Q: What is the target, and where does the binder sit on it?

A: It is a bacterial lysozyme. The binder, a helical miniprotein of 79 residues, lies against a site formed by loops, helices and strands. Every structure and outcome discussed here comes from computation, with nothing measured.

Q: The target sequence is: MFAYKNSLKTSSAGIEFIKKKEGFIPRVYSDPAELPTIGYGHLIRKGENWTTITREEAEQLLKRELCEVEETVNSHVTIPLSQNQFDALVSFTFNVGSHAFSGSTLLHYLNLGSFKDAANQFLRWNKIHIKGQAVSLQGLSNRRKAERDLFLQDDEAQETVMV

The starting binder is: MSKVTKKQVLRKFVRFIDLVYNKYYIGRLAKSFVDYLDRKWDSLSPEELLRIVDRMIERFREFAESLGRPFPDIELEEE

Modelled complex:
């Protein structure tokens, strides 16, 4: 028995959505308290030599970084996704991490075909934790609402090609 | 002179991180700041934690301004 597997890529509109949420950093930001960062939310790894980056370079770097996120969404979601649903899930997963997405209640509802319940789960991912203190962030709430709205925006789901 | 509390430090930090998410980027950077402060939280005084948060803000402000992007002042709120 085949399990359904999506094979989508983030659309151009989805890339622009993520770029708007991540912002552009043209020169490396470095601080002992956080990882060096450049471009559209790219955390610089050992062996990388970024000091400056153009918007074009940063977009290509983002697209390469998204490949792993796209693979995670495509392989874990067992029902057909629309392009808007996919783009929203990629934005979400890029931000919260693939491990968090894979274990989420959001994914659970999504795989049951409970789209309204899945959409509402975005809104729950708006907090940080400092020693058990859960604190809501307005910026996370705003991003989650935008991702939920994109997820709910009408478009056609990809057809299942079970033969 | 009023004593600084960890609650006041947390509120200042949250406003800083929320601006970072809203203006500059979302993702692992904010998590790195959170993870660092979480690790230091129990072992440092409110004053020491405030110095860390103020350094984070000042370094990020200097960086943002070097890019032509203003970063607002973040006040320590009274309880």
């Amino acid at each position: 028995m085949f399990a359904y597997k999506n094979s989508l890529k983030t659309s151009s509109a989805g890339i622009e959505f993520i770029k708007k949420k991540e912002g552009f950093i043209p020169r490396v930001y470095s601080d002992p308290a956080e990882l060096p960062t450049i471009g559209y939310g790219h955390l610089i790894r050992k062996g990388e030599n970024w000091t400056t980056i153009t918007r074009e370079e940063a977009e290509q770097l983002l697209k390469r970084e998204l490949c792993e996120v796209e693979e995670t969404v495509n392989s874990h979601v067992t029902i057909p996704l629309s392009q808007n649903q996919f783009d929203a899930l990629v934005s979400f997963t890029f931000n919260v991490g693939s491990h968090a997405f894979s274990g989420s209640t959001l994914l659970h509802y999504l795989n049951l075909g409970s789209f309204k319940d899945a959409a509402n789960q975005f809104l729950r991912w708006n907090k940080i934790h400092i020693k058990g203190q859960a604190v809501s962030l307005q910026g996370l709430s705003n991003r989650r609402k935008a991702e939920r709205d994109l997820f709910l925006q009408d478009d056609e789901a990809q057809e299942t090609v079970m033969v | 002179m009023s004593k600084v509390t960890k609650k006041q430090v947390l509120r200042k930090f949250v406003r800083f991180i929320d601006l970072v998410y809203n203006k500059y980027y979302i993702g692992r950077l904010a998590k790195s700041f959170v993870d660092y402060l979480d690790r230091k939280w129990d072992s440092l005084s409110p004053e020491e934690l405030l110095r860390i948060v103020d350094r984070m803000i000042e370094r990020f402000r200097e960086f943002a301004e070097s890019l032509g992007r203003p970063f607002p002042d973040i006040e320590l709120e009274e309880e």

Each round mutates the template, meaning the best binder so far, beginning with I26N+F33L+L67M. Binder loop residue Ile26 grazes target Lys21 and Glu22, Phe33 in helix 2 meets target Tyr29 and Glu34, and Leu67 in helix 3 meets target Pro26. Is this variant predicted to out-bind the template?

A: No, it falls short. Asn26 makes a backbone hydrogen bond with target Glu22, Leu33 moves to target Asp31, and Met67 stays on target Pro26. Binder Leu37 also loses target Ile130, but the contacts single out no cause.

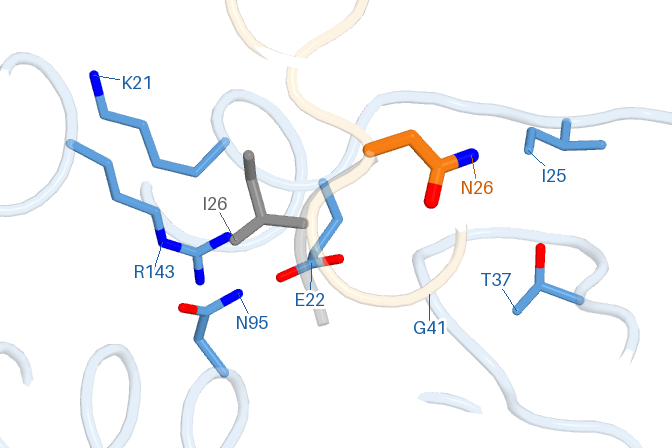
I26N near target Lys21 and Glu22, with the old side chain gray, the new one orange and target residues blue. Throughout, dashed lines are the polar contacts of just the one model drawn; some don't hold up in repeat predictions, and the text doesn't count them.

Q: In helix 1, Phe13 rests on target Ile128 and Tyr24 brushes target Gly23, while Leu67 is back on target Pro26. Is predicted binding preserved, improved or reduced following F13L+Y24F+L67I?

A: Reduced. Leu13 switches to target Ile130, Phe24 skims target Glu22 and Gly23, and Ile67 keeps target Pro26. These modest changes leave the decline unexplained.

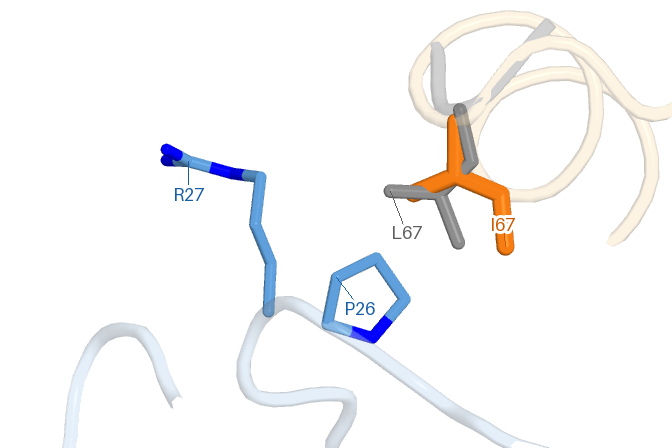
L67I beside target Pro26 and Arg27.

Q: Asn22 in helix 1 only grazes target Gly139 and Asn142, much as Ile26 does target Lys21 and Glu22. With N22D+I26Y, would the modelled complex be more or less stable?

A: More stable, and this becomes the template. Asp22 settles against target Gly139 and hydrogen-bonds to Asn142. Tyr26 lies on target Gly23 and Ile25 and bonds to the backbone of Phe24. A carboxylate is a good acceptor and tyrosine combines a broad ring with a hydroxyl, so either or both may help.

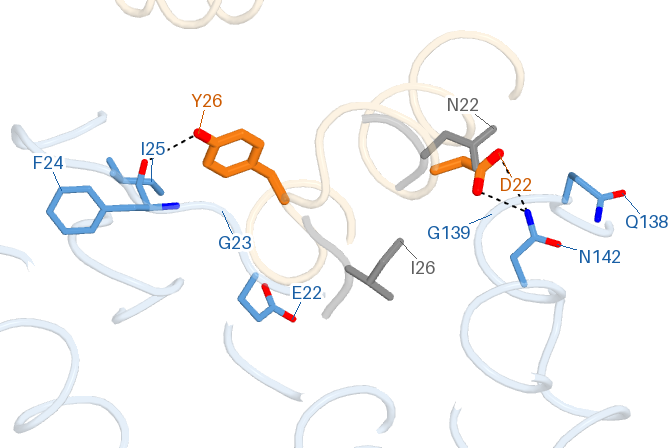
N22D+I26Y with target Gly23, Phe24, Ile25, Gly139 and Asn142, the old binder laid onto the new pose.

Q: In helix 2, Ser32 now brushes target Glu34, and Phe33 rests on target Tyr29. Does the S32H+F33R version have better predicted binding than the template?

A: Yes, it improves, and both mutations carry forward. His32 reaches target Leu35 and Leu43, while Arg33 forms a salt bridge with target Asp31. Fuller packing and a matched charge plausibly contribute, though their shares are unknown. Binder Gly27 also gains a backbone hydrogen bond with target Lys21.

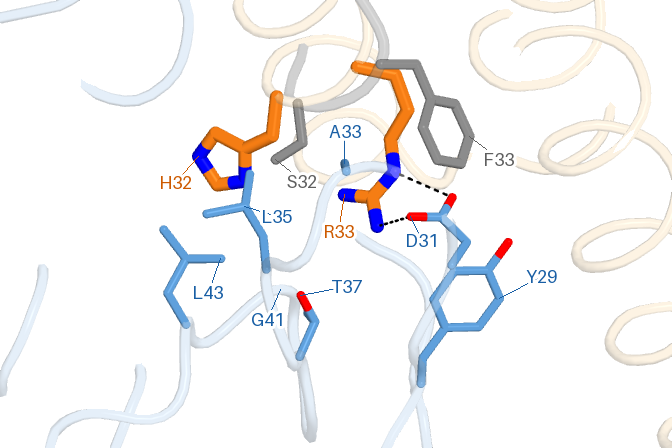
S32H+F33R among target Tyr29, Asp31, Leu35 and Leu43.

Q: Also in helix 2, Arg28 lies against target Glu22, Gly41 and Phe94, bonds to the Tyr40 and Gly41 backbones, and pairs with Glu65. Binder Asp38 touches target Ile130 and bonds to the Lys131 backbone. Where does R28N+D38Y rank in predicted binding?

A: Level with the template, which stays. Asn28 keeps the packing but loses target Tyr40 and Glu65. Tyr38 trades its hydrogen bond for contact along target His129, Ile130 and Lys131. The lost polar links may be dispensable, or offset by the ring.

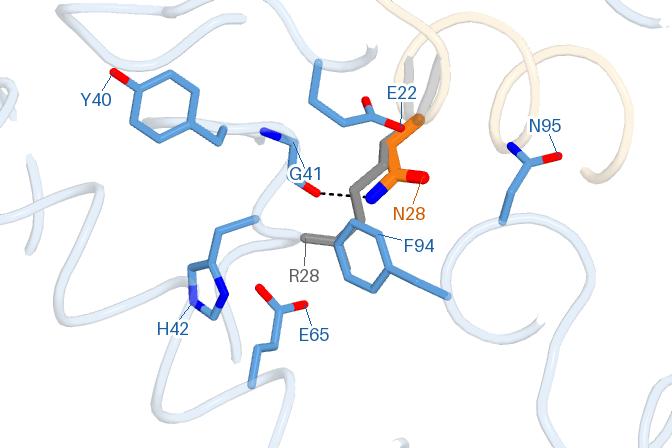
R28N among target Glu22, Tyr40, Gly41, Glu65 and Phe94.

Q: In helix 1, Leu10 meets target Ile130 and Gln133, and Asp18 touches target Leu137 and Gln138 while bonding to the Gln138 and Gly139 backbones. Binder His32 sits on target Leu35 and Leu43. Is L10H+D18E+H32N predicted to harm or help?

A: Neither; it is roughly neutral and is not kept. His10 retains both partners, Glu18 holds only target Leu137, and Asn32 just reaches target Leu35. Binder Arg33 gains contacts with target Tyr29 and the Leu35 backbone, which may compensate.

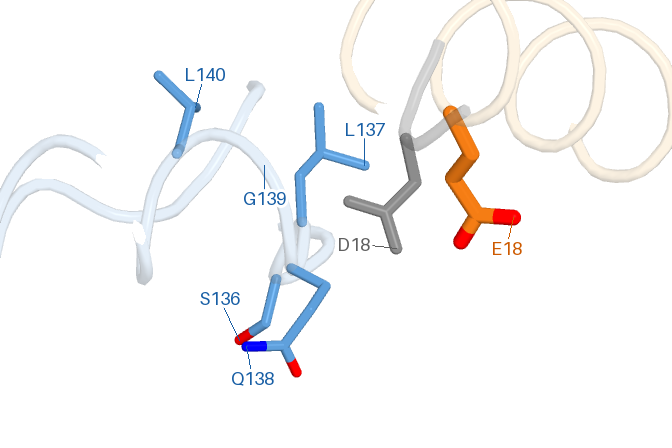
D18E beside target Leu137, Gln138 and Gly139.

Q: Asp18 therefore keeps its hydrogen bonds, while Leu37 in helix 2 hardly reaches target Ile130. Can D18G+L37H out-bind the template in the predictions?

A: No, it falls far short. The pose shifts, Gly18 only grazes target Leu137, and His37 lands on target Ala33 and Glu34. The Glu18 variant loses the same hydrogen bonds and ties, so they seem an incomplete explanation. Glycine may loosen helix 1, or histidine may favor the shifted pose.

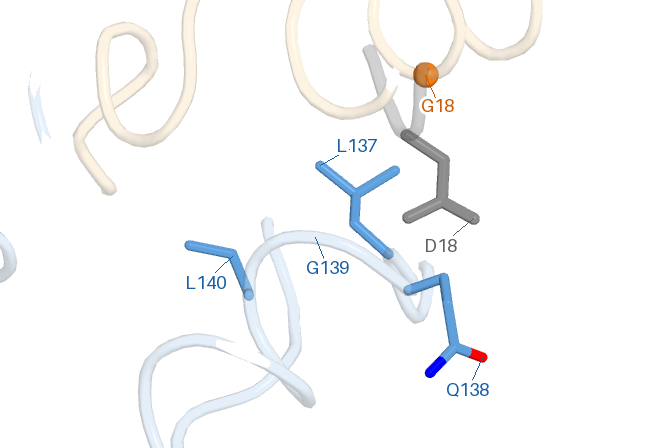
D18G beside target Leu137, Gln138, Gly139 and Leu140.

Q: Ile17 in helix 1 lightly touches target Leu137, and Arg55 in helix 3 leans on target Pro32. Does I17Y+R55F preserve, improve or reduce predicted binding?

A: It reduces it sharply. Tyr17 presses on target Ile128 and Leu137, and Phe55 keeps target Pro32. However, binder Gly27 and Arg28 lose hydrogen bonds to target Glu22 and Tyr40, respectively. Added bulk may unseat the start of helix 2.

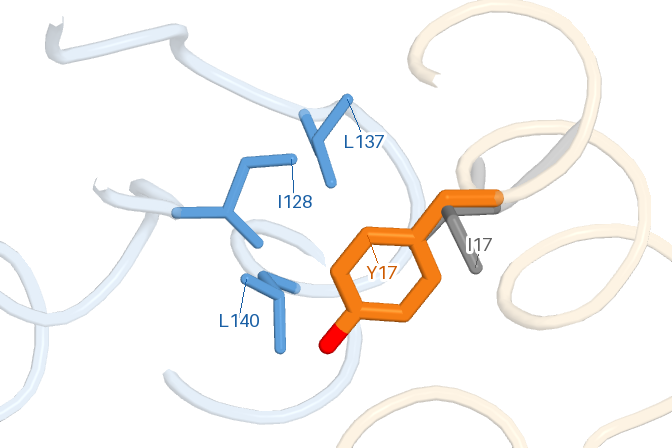
I17Y near target Ile128, Leu137 and Leu140.

Q: Leu29 in helix 2 nestles among target Ile25, Tyr29 and Thr37, and Ser66 in helix 3 brushes target Arg27. Would L29K+S66T make the modelled complex more or less stable?

A: Much less stable. Lys29 retains only target Thr37, although Thr66 hydrogen-bonds to target Arg27. Placing a charge in a largely nonpolar patch is a plausible cost, but the pair does not isolate it.

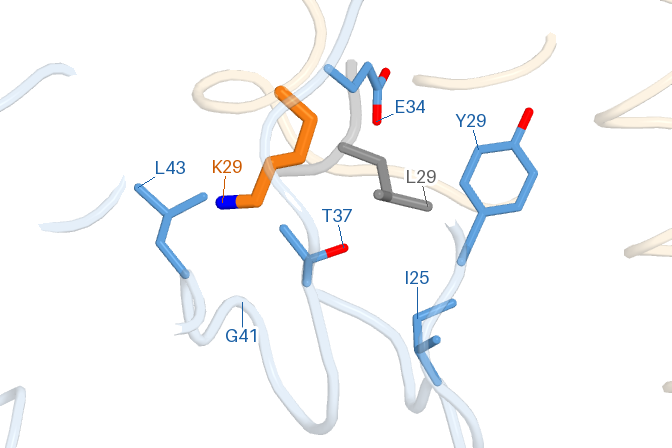
L29K among target Ile25, Tyr29 and Thr37.

Q: Gly27 opens helix 2, its backbone bonding to target Lys21 and Glu22. Binder Phe63 in helix 3 covers target Ile25, Pro26 and Tyr29. Does G27Y+F63L improve predicted binding?

A: No, it declines. Tyr27 contacts target Lys21, Gly139, Leu140 and Arg143 and bonds to the Gly139 backbone, but glycine's bonds disappear. Leu63 keeps only target Tyr29. A side chain at binder position 27 may prevent a close backbone approach, and thinner packing at 63 could add to that.

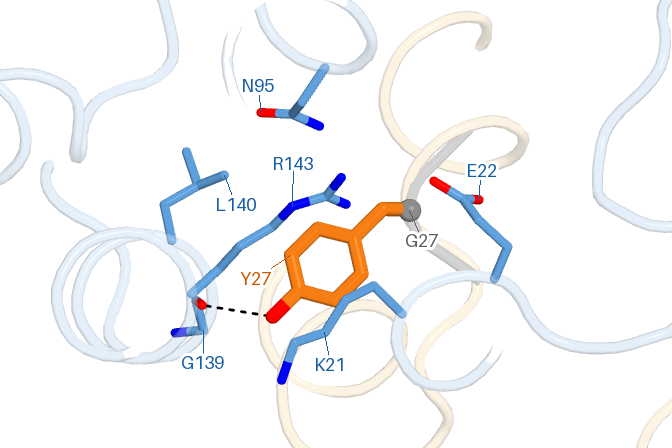
G27Y among target Lys21, Glu22, Gly139, Leu140 and Arg143.

Q: In helix 3, Met56 rests on target Pro32, and Phe63 covers that same patch. How does M56L+F63V rank in predicted binding?

A: Below the template. Leu56 merely skims target Tyr29, Val63 has no lasting contact, and binder Phe60 loses target Tyr29. The shorter side chains probably leave this nonpolar surface poorly covered.

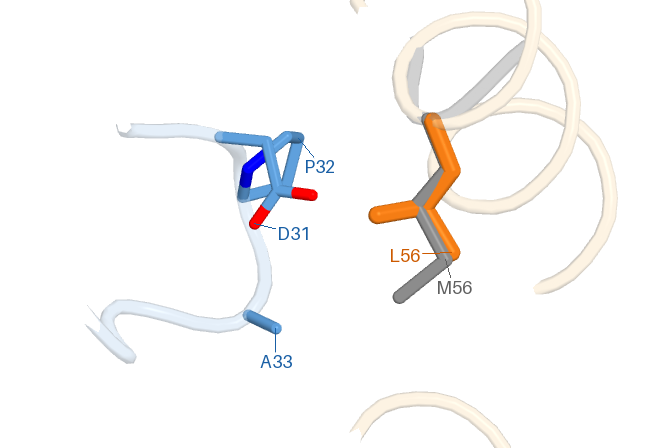
M56L near target Asp31, Pro32 and Ala33.

Q: Binder Asp22 bonds to target Asn142, Gly27 to target Lys21 and Glu22, and Arg33 pairs with target Asp31. Is D22N+G27K+R33V harmful or helpful to the modelled complex?

A: Very harmful. Asn22 stays on target Gly139 without its hydrogen bond, Lys27 makes only glancing contacts, and Val33 finds no steady partner. Binder Tyr25 and Tyr26 lose hydrogen bonds too, suggesting a disturbed loop, though no single mutation can be blamed.

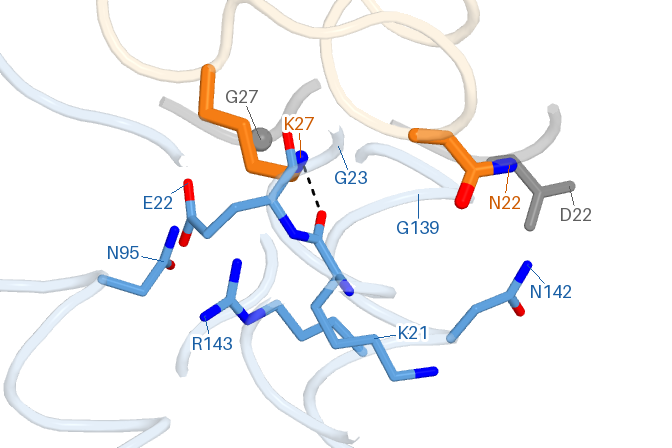
D22N+G27K near target Lys21, Glu22, Gly139 and Asn142.

Q: Binder Arg55 and Met56 both lean on target Pro32. Is R55Q+M56F expected to out-bind the template?

A: No, it ties, so the template stands. Gln55 keeps target Pro32, and Phe56 spreads over target Asp31, Pro32 and Ala33. This spot seems tolerant, with no evident reward for extra contact.

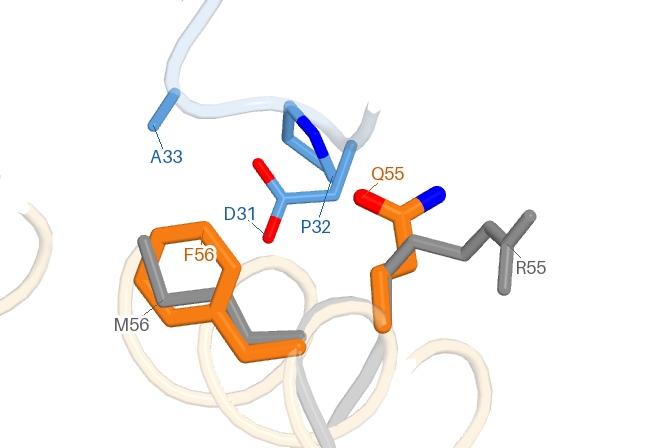
R55Q+M56F beside target Asp31, Pro32 and Ala33.

Q: Val14 in helix 1 touches target Val135. Binder loop residue Tyr25 rests on target Lys21 and shares a backbone bond with Gly23. Binder Arg28 still packs by target Phe94 and pairs with Glu65. What happens to predicted binding after V14A+Y25G+R28M?

A: It improves, giving a new template. Ala14 keeps target Val135, and Gly25 makes backbone bonds with both target Glu22 and Gly23. Met28 stays against target Glu22, Gly41 and Phe94 without the salt bridge, and binder Tyr21 gains a hydrogen bond to target Asn95. Glycine's flexibility may let the loop fit more closely, but the mutations arrive together.

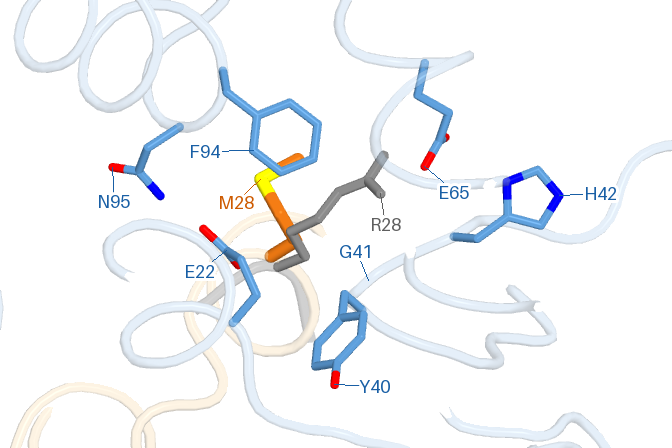
R28M among target Glu22, Gly41, Glu65 and Phe94.

Q: Binder His32 now touches target Leu43, and Phe63 meets target Ile25 and Tyr29. Does H32R+F63L improve on the template's predicted binding?

A: No, it is on a par and is not adopted. Arg32 lies on target Leu35 and bonds to the Gly41 backbone, while Leu63 holds both partners. Leucine seems adequate here, which points toward G27Y as the trouble in G27Y+F63L.

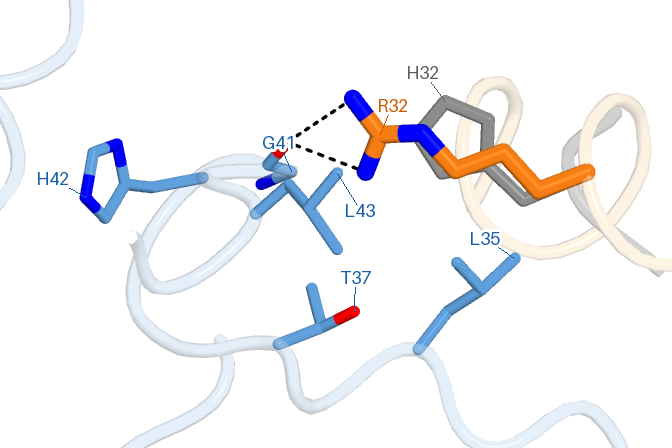
H32R near target Leu35, Gly41 and Leu43.

Q: Binder Tyr26 lies along target Gly23, Phe24 and Ile25. Lys31 in helix 2 meets target Asn95 and Val96, and Ile52 in helix 3 grazes target Pro32. Where do the predictions place Y26R+K31W+I52E?

A: Far below the template. Arg26 makes only faint contacts, Trp31 reaches target Ile128 and Leu140 and bonds to the Asn95 backbone, and Glu52 has no stable partner. Binder Asp22 and Gly25 each lose a hydrogen bond, so a loosened loop may outweigh the new salt bridges elsewhere.

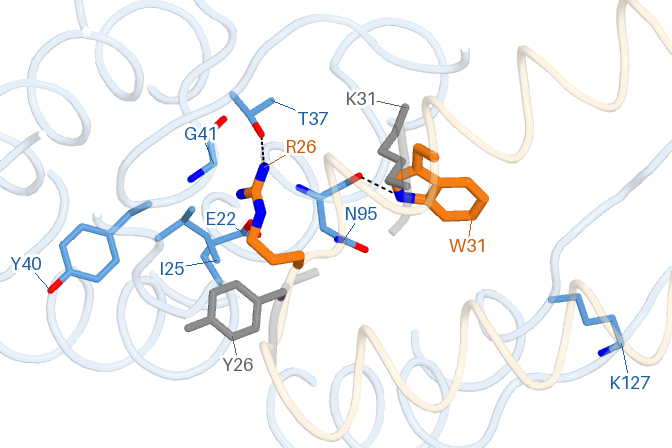
Y26R+K31W near target Glu22, Ile25, Thr37 and Asn95.

Q: Binder Met28 sits against target Glu22, Gly41 and Phe94, and Leu37 skims target Ile130. Is M28R+L37M expected to hurt or help?

A: Neither, and the template is unchanged. Arg28 keeps the packing and regains the salt bridge with target Glu65, while Met37 still only skims target Ile130. This suggests the earlier gain owes more to V14A or Y25G than to R28M.

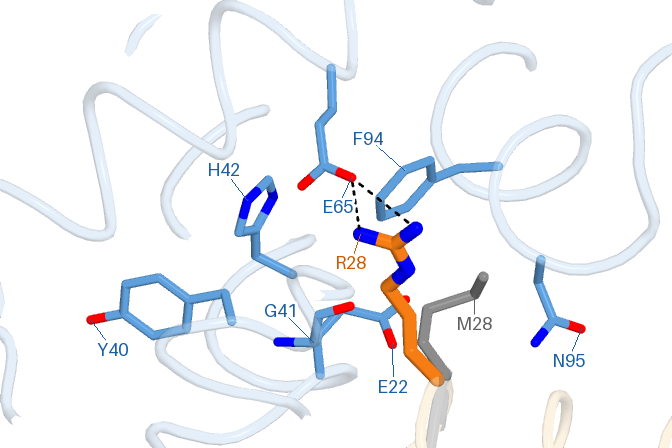
M28R among target Glu22, Gly41, Glu65 and Phe94.

Q: Binder Leu10 touches target Ile130, Gln133 and Val135, and Gly27 shares a backbone bond with target Lys21. Can L10M+G27L beat the template's predicted binding?

A: No, it trails by a wide margin. Met10 loses target Val135. Leu27 contacts target Asn95 and Leu140 but gives up the backbone bond, and binder Met28 comes off target Glu22. Again, a side chain at position 27 appears to displace the start of helix 2.

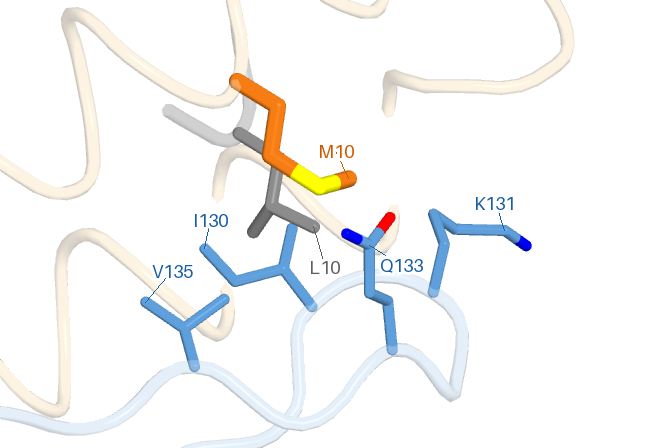
L10M near target Ile130, Gln133 and Val135.

Q: Which design comes out best overall?

A: The one carrying V14A+N22D+Y25G+I26Y+R28M+S32H+F33R. Its predicted binding is far better than the start's, and its interface is modelled with confidence.

Its sequence is: MSKVTKKQVLRKFARFIDLVYDKYGYGMLAKHRVDYLDRKWDSLSPEELLRIVDRMIERFREFAESLGRPFPDIELEEE

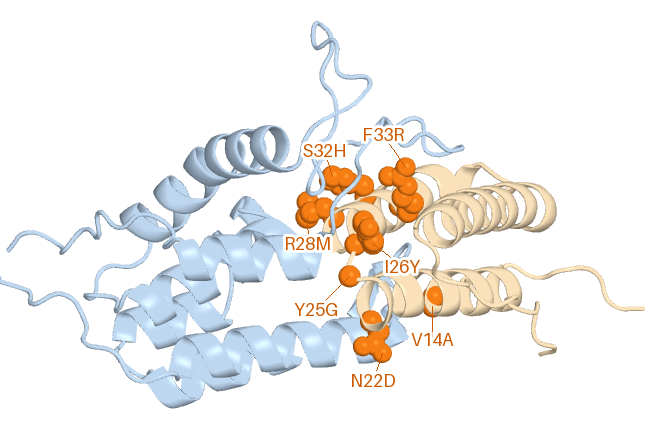
The final complex, with the target pale blue, the binder pale orange and side chains that differ from the start as orange spheres.

Q: What does this target want from a binder?

A: The predictions favor a close backbone fit against target Lys21, Glu22 and Gly23, with binder glycines at 25 and 27 flanking Tyr26. Every variant replacing Gly27 fares worse, though always alongside other mutations.

In helix 2, they favor methionine or arginine at 28 against target Phe94, nonpolar Leu29 against target Tyr29 and Thr37, and positive Arg33 opposite target Asp31. Position 32 accepts several polar side chains. Helix 1 offers nonpolar contacts to target Ile128, Ile130 and Val135, while its Asp18 and Asp22 accept hydrogen bonds from the target's Gln138 to Asn142 stretch. Helix 3 does best with phenylalanine or leucine at 63, covering target Ile25 and Tyr29.

With the caution that mutations come in groups, the predictions argue against a side chain at binder position 27, positive charge at 26 or 29, glycine at 18, a bulky ring at 17 and valine at 33 or 63. New contacts seldom seem to repay disturbing the loop and the start of helix 2.